# Side-chain substitutions in a minibinder against a Chloroflexota oxidase-domain protein

The site considered here mixes aromatic and aliphatic surfaces with charges of both signs. A binder must cover the nonpolar patches while offering partners to the polar groups it removes from water. The target is a pyridoxamine 5'-phosphate oxidase N-terminal domain-containing protein from Chloroflexota, and the binder has 94 residues. All structures and outcomes are computational predictions, not measurements.

Target sequence: MQMNPLPKEKLKDINDFLQQPLIARMATADMNGQPHVVPVWFGWDGETLWISSYSNTRKVIELEKNPKISVVIDEAKDNGENKGVIFEGVVELIREPRSFLHDQFVWIYTRYLGSDGILAAEPQSWIEDPHNLLIKLIPAKVISLYF

Starting binder: SIEELIDEIENVLKIFSDSGFVDELIDLLEEYGVPDEQMKAIEKVIDEILDELDLFNNKPFSPRKFKNSSMGSKKANKKYAKKLLKKIKKVLLQ

This is the structural model for those sequences.
């Protein structure tokens, strides 16, 4: 499928890069155009960027009125190379079904905390919180840096 | 009355965990004819509470230790809903 002009070999390298538990910086804007940017955890399944968030956060409140986002994920290497991916597009907020959310939260949080780490009471409370939702981004634009 | 408004604000804050609470709260205050200067002050209070809540809820730098953990999400929401109510009362009652 040709969704953007990136070469197929770069796409494999981008997918491998995004398997690392890097910190994403997600930008939203209010209706007056004031940008906000926050660090978030993410999952990348090769097609869709998934971000978890509580419903009553500024980013979700803004996305409900303006669903356009920009997300940057980057890493500096010891040899001075700075790999990065910028995703742009319009998001969907996913609040159901609970079984899907549960599995996605487990997947995303395991990337950062590991299989043992997610068993602690606090991440379990995130997974089970009915006000935790998913931000779904199928990117409309992908900008790659140094791939 | 001011007492009726405060009771209604408490009812709106029962949905503090839902992103819709902000619009519901603003609509309620407008319905009661709250003056523009108080509305602006309350909007600043809402922004401050959301900023604090976002710091709590963005966990990319989660500590390794969860055993004697900080406040859970439900307790945090109760704390910040009470804090929001207290600050709104202060603006309304000056």
């Amino acid at each position: 499928m040709q969704m953007n002009p990136l070469p197929k070999e770069k796409l494999k390298d981008i997918n491998d890069f995004l398997q690392q538990p890097l910190i994403a910086r997600m930008a939203t804007a209010d209706m007056n155009g004031q940008p906000h940017v926050v660090p978030v955890w993410f999952g990348w399944d090769g097609e869709t960027l998934w971000i978890s968030s509580y419903s009553n956060t500024r980013k979700v409140i803004e996305l409900e009125k303006n669903p356009k986002i920009s997300v940057v994920i980057d890493e500096a290497k010891d040899n001075g190379e700075n790999k990065g991916v910028i995703f742009e597009g319009v998001v969907e907020l996913i609040r159901e079904p609970r079984s899907f959310l549960h599995d996605q939260f487990v997947w995303i949080y395991t990337r950062y905390l590991g299989s043992d780490g997610i068993l602690a009471a606090e991440p379990q409370s995130w997974i089970e919180d009915p006000h935790n939702l998913l931000i779904k981004l199928i990117p409309a634009k992908v900008i790659s840096l140094y791939f | 009355s001011i007492e009726e408004l405060i009771d209604e604000i408490e009812n709106v804050l029962k949905i503090f965990s839902d992103s819709g609470f902000v619009d519901e709260l603003i609509d309620l205050l407008e319905e009661y004819g709250v003056p523009d200067e108080q509305m602006k002050a309350i909007e600043k209070v809402i922004d401050e509470i959301l900023d604090e809540l976002d710091l709590f809820n963005n966990k990319p730098f989660s500590p390794r230790k969860f055993k004697n953990s900080s406040m859970g999400s439900k307790k945090a929401n109760k704390k910040y809903a009470k804090k929001l109510l207290k600050k709104i009362k202060k603006v309304l009652l000056q």

Each variant is built on, and compared with, the best design so far, termed the reference.

## Serine in place of Asp18, valine in place of Asp23, aspartate in place of Phe66

With these substitutions, predicted binding comes out far weaker than for the reference, and no reliable pose emerges. Binder Asp18 is peripheral, but Asp23 forms a salt bridge with target Lys65, and Phe66 rests on target Leu113, Ala120, Glu122, Pro123 and Trp126. Losing the bridge or charging this largely nonpolar contact could each be costly.

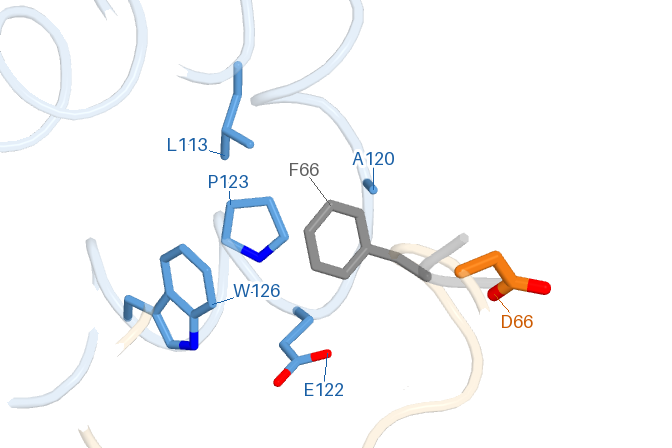
Aspartate (orange) in place of Phe66 (gray), overlaid on the earlier pose near target Leu113, Pro123 and Trp126 (blue). The close-ups each come from a single predicted structure, whose polar contacts are dashed; the text counts only contacts that most of the models share.

## Serine in place of Asp54

This substitution pushes predicted binding sharply downward, leaving the pose uncertain. Asp54, in the binder's third helix, lies against target Thr57 and Arg58 and hydrogen-bonds to the Arg58 backbone. Serine probably lacks the reach and charge for this basic neighborhood.

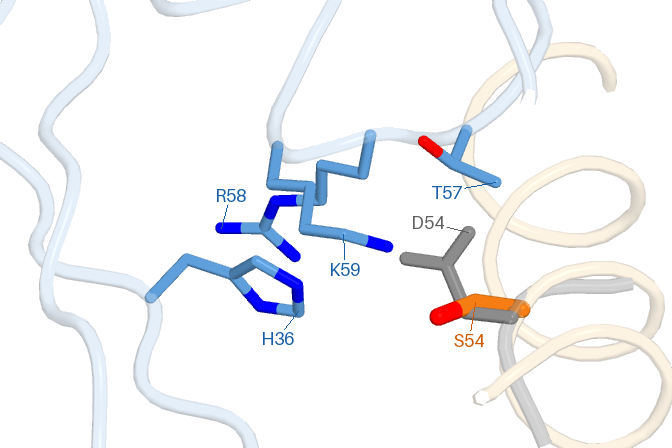
Serine in place of Asp54, with target Thr57, Arg58 and Lys59.

## Leucine in place of Phe16, isoleucine in place of Pro60, alanine in place of Ser73

This variant's predicted affinity is far lower than the reference's, with no dependable placement. In the reference, binder Phe16 makes a backbone hydrogen bond to target Asn56, Pro60 nestles against target Ile23, Pro39, Val40 and Trp41, and Ser73 hydrogen-bonds to target Asp129. Losing proline's rigidity or serine's hydroxyl may matter, but the effects cannot be separated.

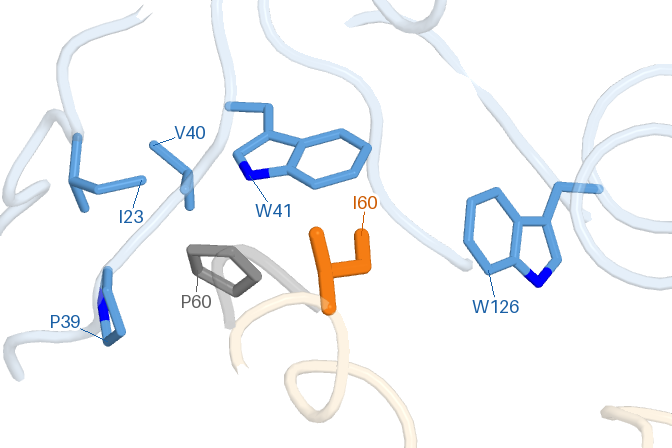
Isoleucine in place of Pro60, with target Ile23, Pro39, Val40 and Trp41.

## Alanine in place of Ser19, glutamate in place of Asp51, glycine in place of Ser62

In the computational screen, this combination is predicted to weaken binding greatly, and its pose is unresolved. Binder Ser19 hydrogen-bonds to target Ser55 and Glu64, Asp51 pairs with target Arg58, and Ser62 grazes target Trp126. The variant removes hydroxyls, lengthens an acid and may loosen a loop, so no single cause stands out.

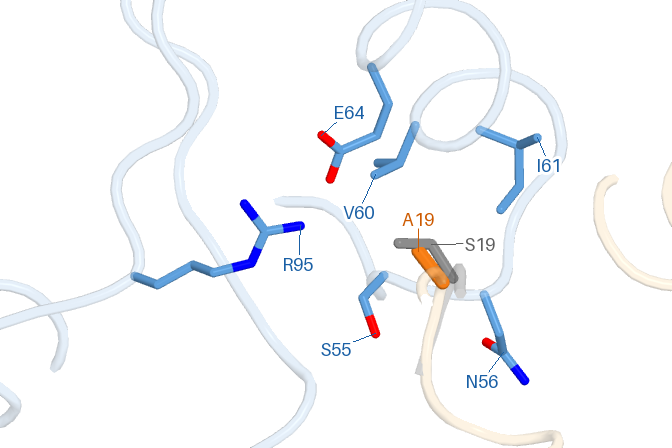
Alanine in place of Ser19, with target Ser55, Glu64 and Arg95.

## Tyrosine in place of Phe16, asparagine in place of Asp18, glutamine in place of Phe21

The binder bearing these substitutions is expected to stick far worse than the reference and has no credible pose. All three original residues sit by target Asn56, although only the backbone bond from binder Phe16 is substantial. These sparse contacts do not explain the loss; the phenylalanines may support the binder's own fold.

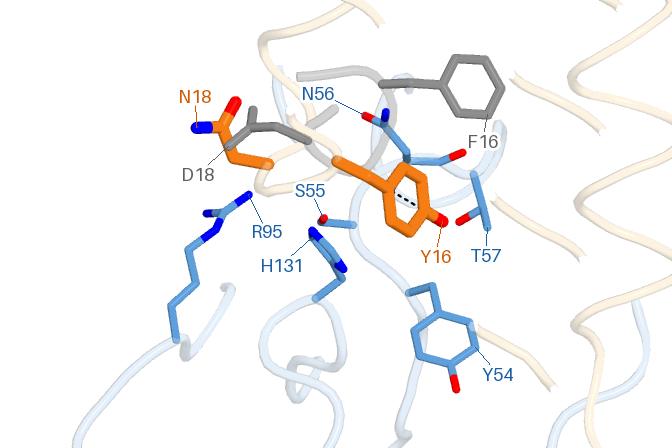
Tyrosine in place of Phe16 and asparagine in place of Asp18, with target Ser55, Asn56 and His131.

## Histidine in place of Asn58

With histidine here, modelled binding comes out weaker than for the reference. This binder loop residue trades a hydrogen bond to target Lys59 for packing and a hydrogen bond at target Pro39's backbone. Binder Asp54 gains a salt bridge to target Lys59, but binder Pro60 and Phe66 lose some packing, suggesting that the ring displaces the loop.

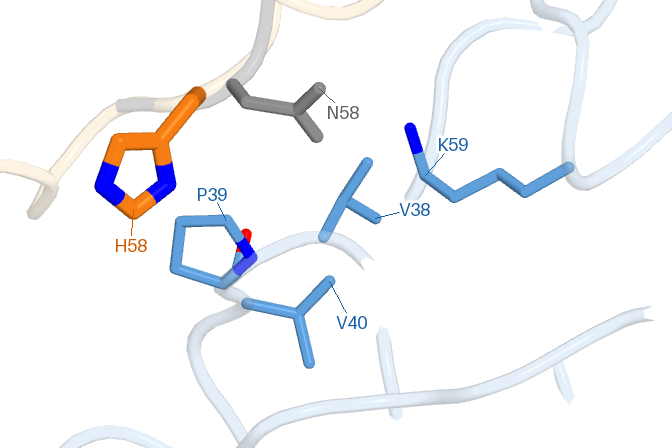
Histidine in place of Asn58, with target Val38, Pro39 and Lys59.

## Tyrosine in place of Asp51, methionine in place of Lys59, alanine in place of Ser70

Together, these substitutions push predicted binding downward. Binder Tyr51 touches target His36 instead of pairing with Arg58. Binder Met59 only brushes target Trp41, whereas lysine lay against Trp126, and position 70 stays marginal. Binder Ser19 also loses its hydrogen bonds to target Ser55. Polar pairings seem to be exchanged for little useful packing.

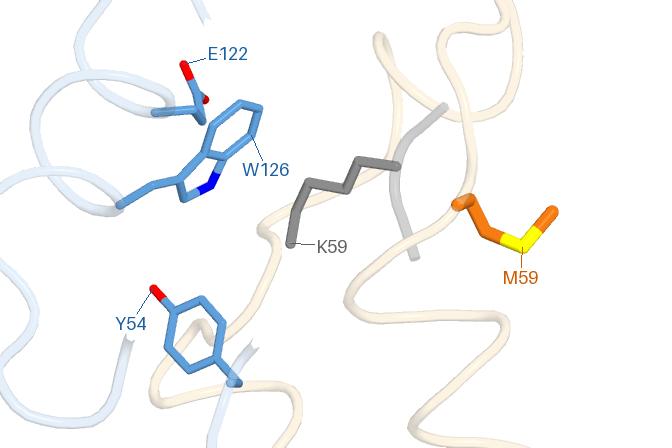
Methionine in place of Lys59, with target Tyr54, Glu122 and Trp126.

## Glutamate in place of Ser17

This variant's computed affinity is higher than the reference's. Like serine, the glutamate in this binder loop lies against target His131, but it also approaches the like-charged target Asp129. The contacts do not explain the gain, though a longer side chain may cover the histidine better. This variant becomes the reference.

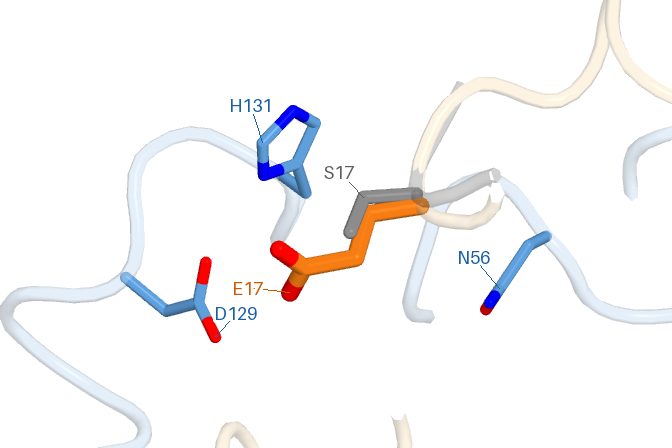
Glutamate in place of Ser17, with target Asp129 and His131.

## Glutamate in place of Asp51

The screen predicts that this substitution greatly weakens binding. Glutamate keeps the salt bridge to target Arg58, but binder Asp47 loses both its bridge and its backbone hydrogen bond to that arginine. Binder Asn58 also releases target Lys59, which pairs with binder Asp54 instead. The extra methylene may disrupt an arrangement in which two aspartates share one arginine.

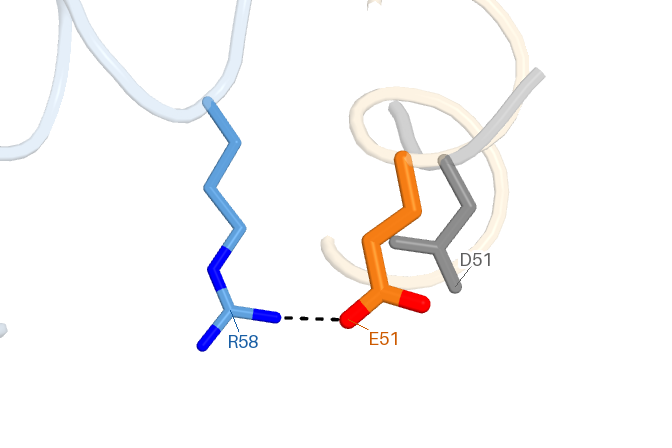
Glutamate in place of Asp51, with target Arg58.

## Glutamate in place of Asp54, serine in place of Asn58, tyrosine in place of Phe66

The binder bearing these substitutions is predicted to stick better than the reference. Glu54 keeps the bond to target Arg58's backbone, touches target Val38 and forms a salt bridge with target Lys59, taking over partners of binder Asn58. Binder Ser58 makes no persistent contact, and Tyr66 retains only target Trp126 from phenylalanine's patch. The longer acid is a plausible contributor, but no substitution is isolated. All three are carried forward.

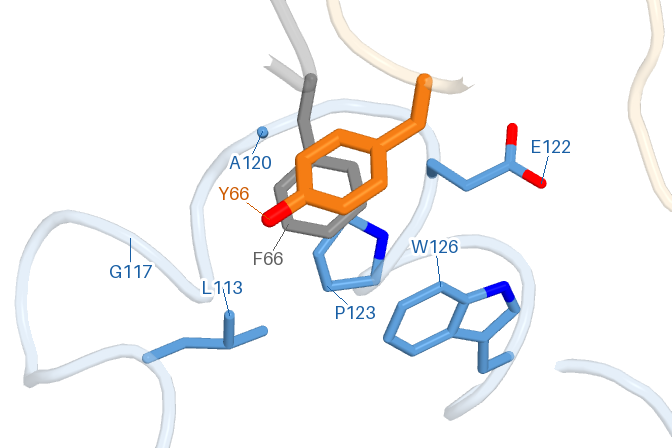
Tyrosine in place of Phe66, with target Leu113, Pro123 and Trp126.

## Tyrosine in place of Lys79

With tyrosine here, predicted binding comes out about equal to the reference. Neither side chain at this position in the binder's fourth helix engages the target. Added contacts from binder Glu54, Ser58 and Pro60 bring no evident benefit, and lysine is retained.

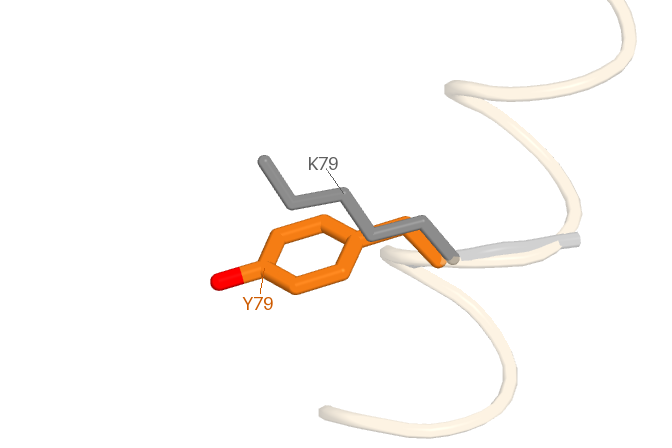
Tyrosine in place of Lys79, with no target residue close enough to draw.

## Valine in place of Ile9

This substitution leaves modelled binding essentially where it was. Neither residue, in the binder's first helix, has a lasting target contact, and losing one carbon appears tolerated. The reference keeps isoleucine.

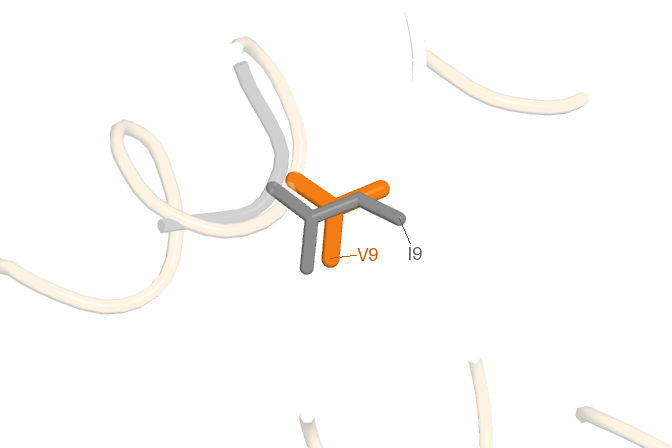
Valine in place of Ile9, with no target residue within drawing range.

## Aspartate in place of Phe16, glutamate in place of Asp47, leucine in place of Asn57

This variant's predicted affinity is far lower than the reference's, and its placement is unreliable. In the reference, binder Phe16 bonds through its backbone to target Asn56, Asp47 holds target Arg58, and Asn57 touches target Thr57. Replacing a hydrophobic ring with a charge, or lengthening an arginine partner, could each contribute.

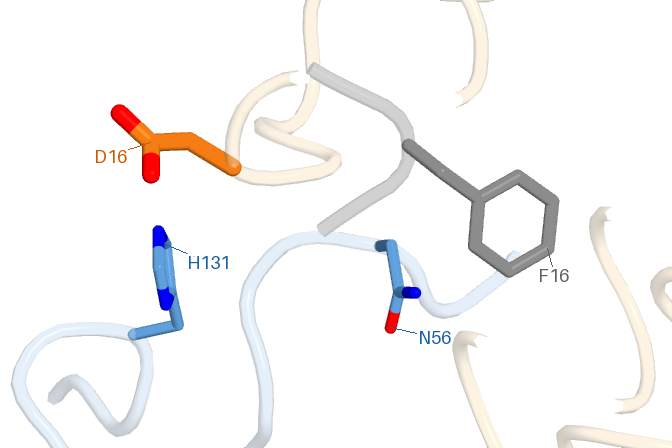
Aspartate in place of Phe16, overlaid on the earlier pose near target Asn56 and His131.

## Histidine in place of Asn77

In the screen, this substitution is predicted to weaken binding greatly. Histidine, in the binder's fourth helix, preserves asparagine's hydrogen bond to target Asn56 and adds packing against target Tyr54. The contacts do not account for the penalty, although the ring may fit less comfortably than the amide.

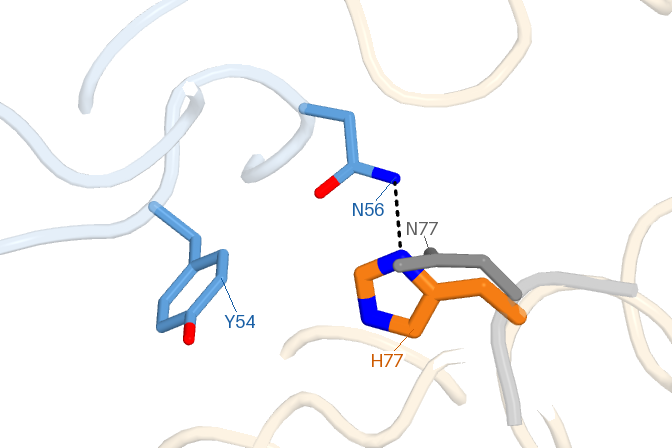
Histidine in place of Asn77, with target Tyr54 and Asn56.

## Histidine in place of Lys59

The binder bearing His59 is expected to stick better than the reference. Lysine at this loop position has no stable contact in the reference, whereas histidine packs against target Trp41, Ser52 and Tyr109 and hydrogen-bonds to Ser52. A compact polar ring seems suited to this aromatic pocket, offering a hydrogen bond that methionine could not. Binder Asn57 also gains contacts with target Tyr54 and Asn56. This variant becomes the reference.

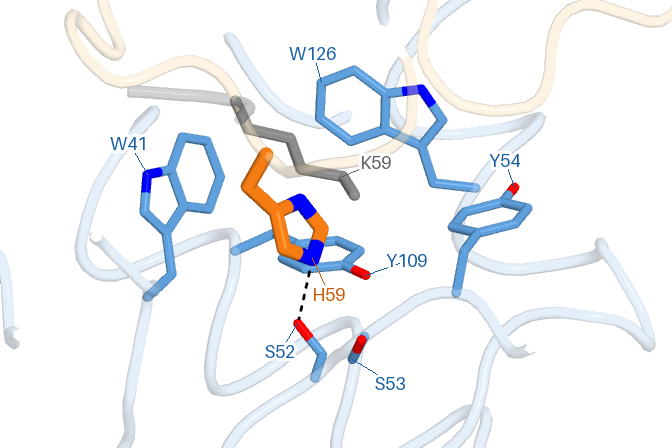
Histidine in place of Lys59, with target Trp41, Ser52 and Tyr109.

## Leucine in place of Asn57

With leucine here, computed binding comes out weaker than for the reference. It still contacts target Tyr54 and adds Thr57, but cannot make asparagine's hydrogen bond to target Asn56. Further along the loop, binder Pro60 loses its backbone bond to target Trp41 and Pro63 leaves target Tyr112, so the amide may help position the loop.

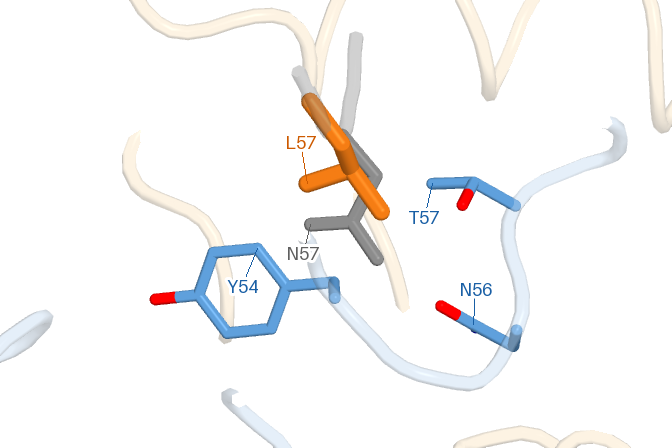
Leucine in place of Asn57, with target Tyr54, Asn56 and Thr57.

## Methionine in place of Tyr66

This substitution pushes predicted binding downward. In the current reference, binder Tyr66 covers target Leu113, Ala120 and Pro123, while methionine reaches only Trp126. Binder Pro60, Pro63 and Met71 also lose contacts. A rigid ring probably seats the loop better than a flexible chain.

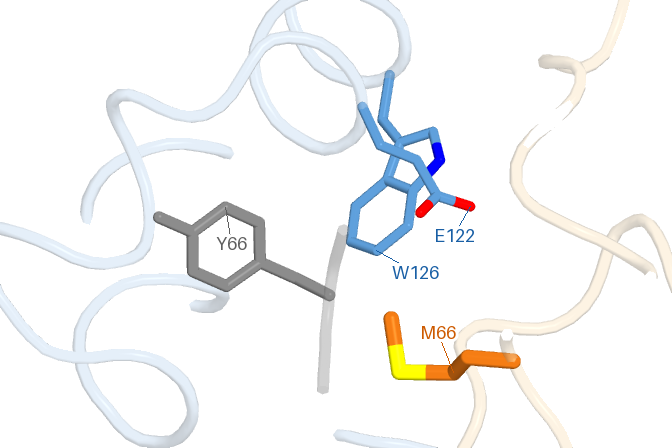
Methionine in place of Tyr66, with the earlier binder overlaid on the new pose near target Glu122 and Trp126.

## Alanine in place of Glu17

This variant's predicted affinity is lower than the reference's. Alanine still touches target His131 and removes the like-charge approach to target Asp129, while binder Tyr66 gains contact with target Trp126. The contacts leave the loss unexplained, but glutamate now outperforms two smaller residues here.

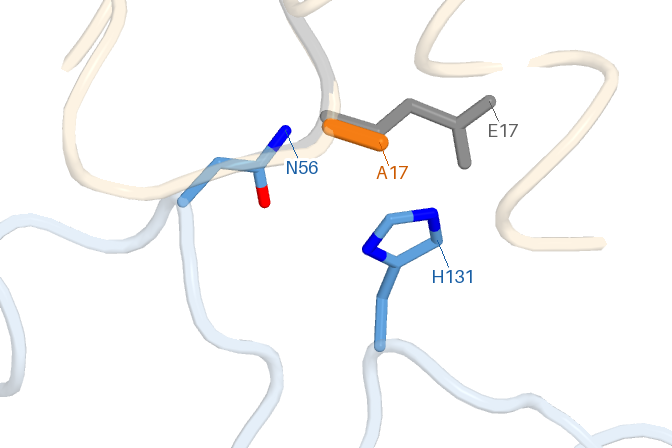
Alanine in place of Glu17, with target Asn56 and His131.

## The resulting design

The best design carries Glu17, Glu54, Ser58, His59 and Tyr66. Its interface is confidently modelled, and its predicted binding is far stronger than the starting binder's.

Final binder: SIEELIDEIENVLKIFEDSGFVDELIDLLEEYGVPDEQMKAIEKVIDEILDELELFNSHPFSPRKYKNSSMGSKKANKKYAKKLLKKIKKVLLQ

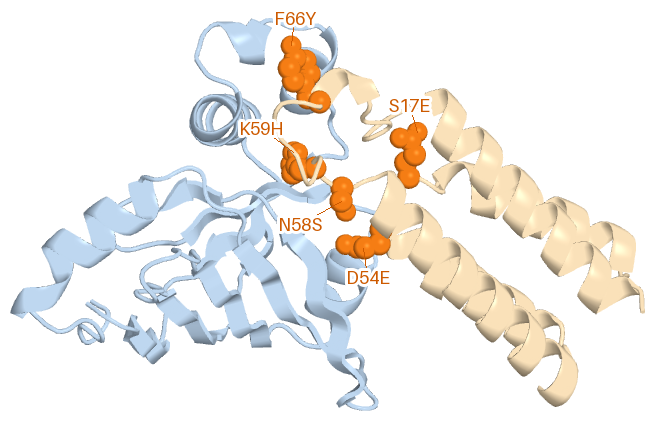
The final complex, with the target pale blue, the binder pale orange and the substituted side chains as orange spheres.

## What the predictions favor at this site

On the target's basic side, the predictions favor acids of particular lengths: binder Asp47 and Asp51 sharing target Arg58, Glu54 reaching target Lys59, and Asp23 facing target Lys65. Around target Asn56, they favor amides at binder positions 57 and 77. Glutamate is preferred at binder position 17, beside target His131, despite the nearby acid.

On the aromatic side, they favor binder His59 against target Trp41, Ser52 and Tyr109, and an aromatic ring at binder position 66 over target Leu113, Ala120 and Pro123. Binder Phe16, Ser19 and Pro60 also hold the modelled interface, although they, like Asp23 and Asp47, are changed only in combinations.

The predictions disfavor lengthening binder Asp51, shortening position 54 or 17, placing histidine at 58 or 77, and using leucine at 57 or methionine at 66. The substitutions at binder positions 9 and 79, away from the interface, offer no predicted gain.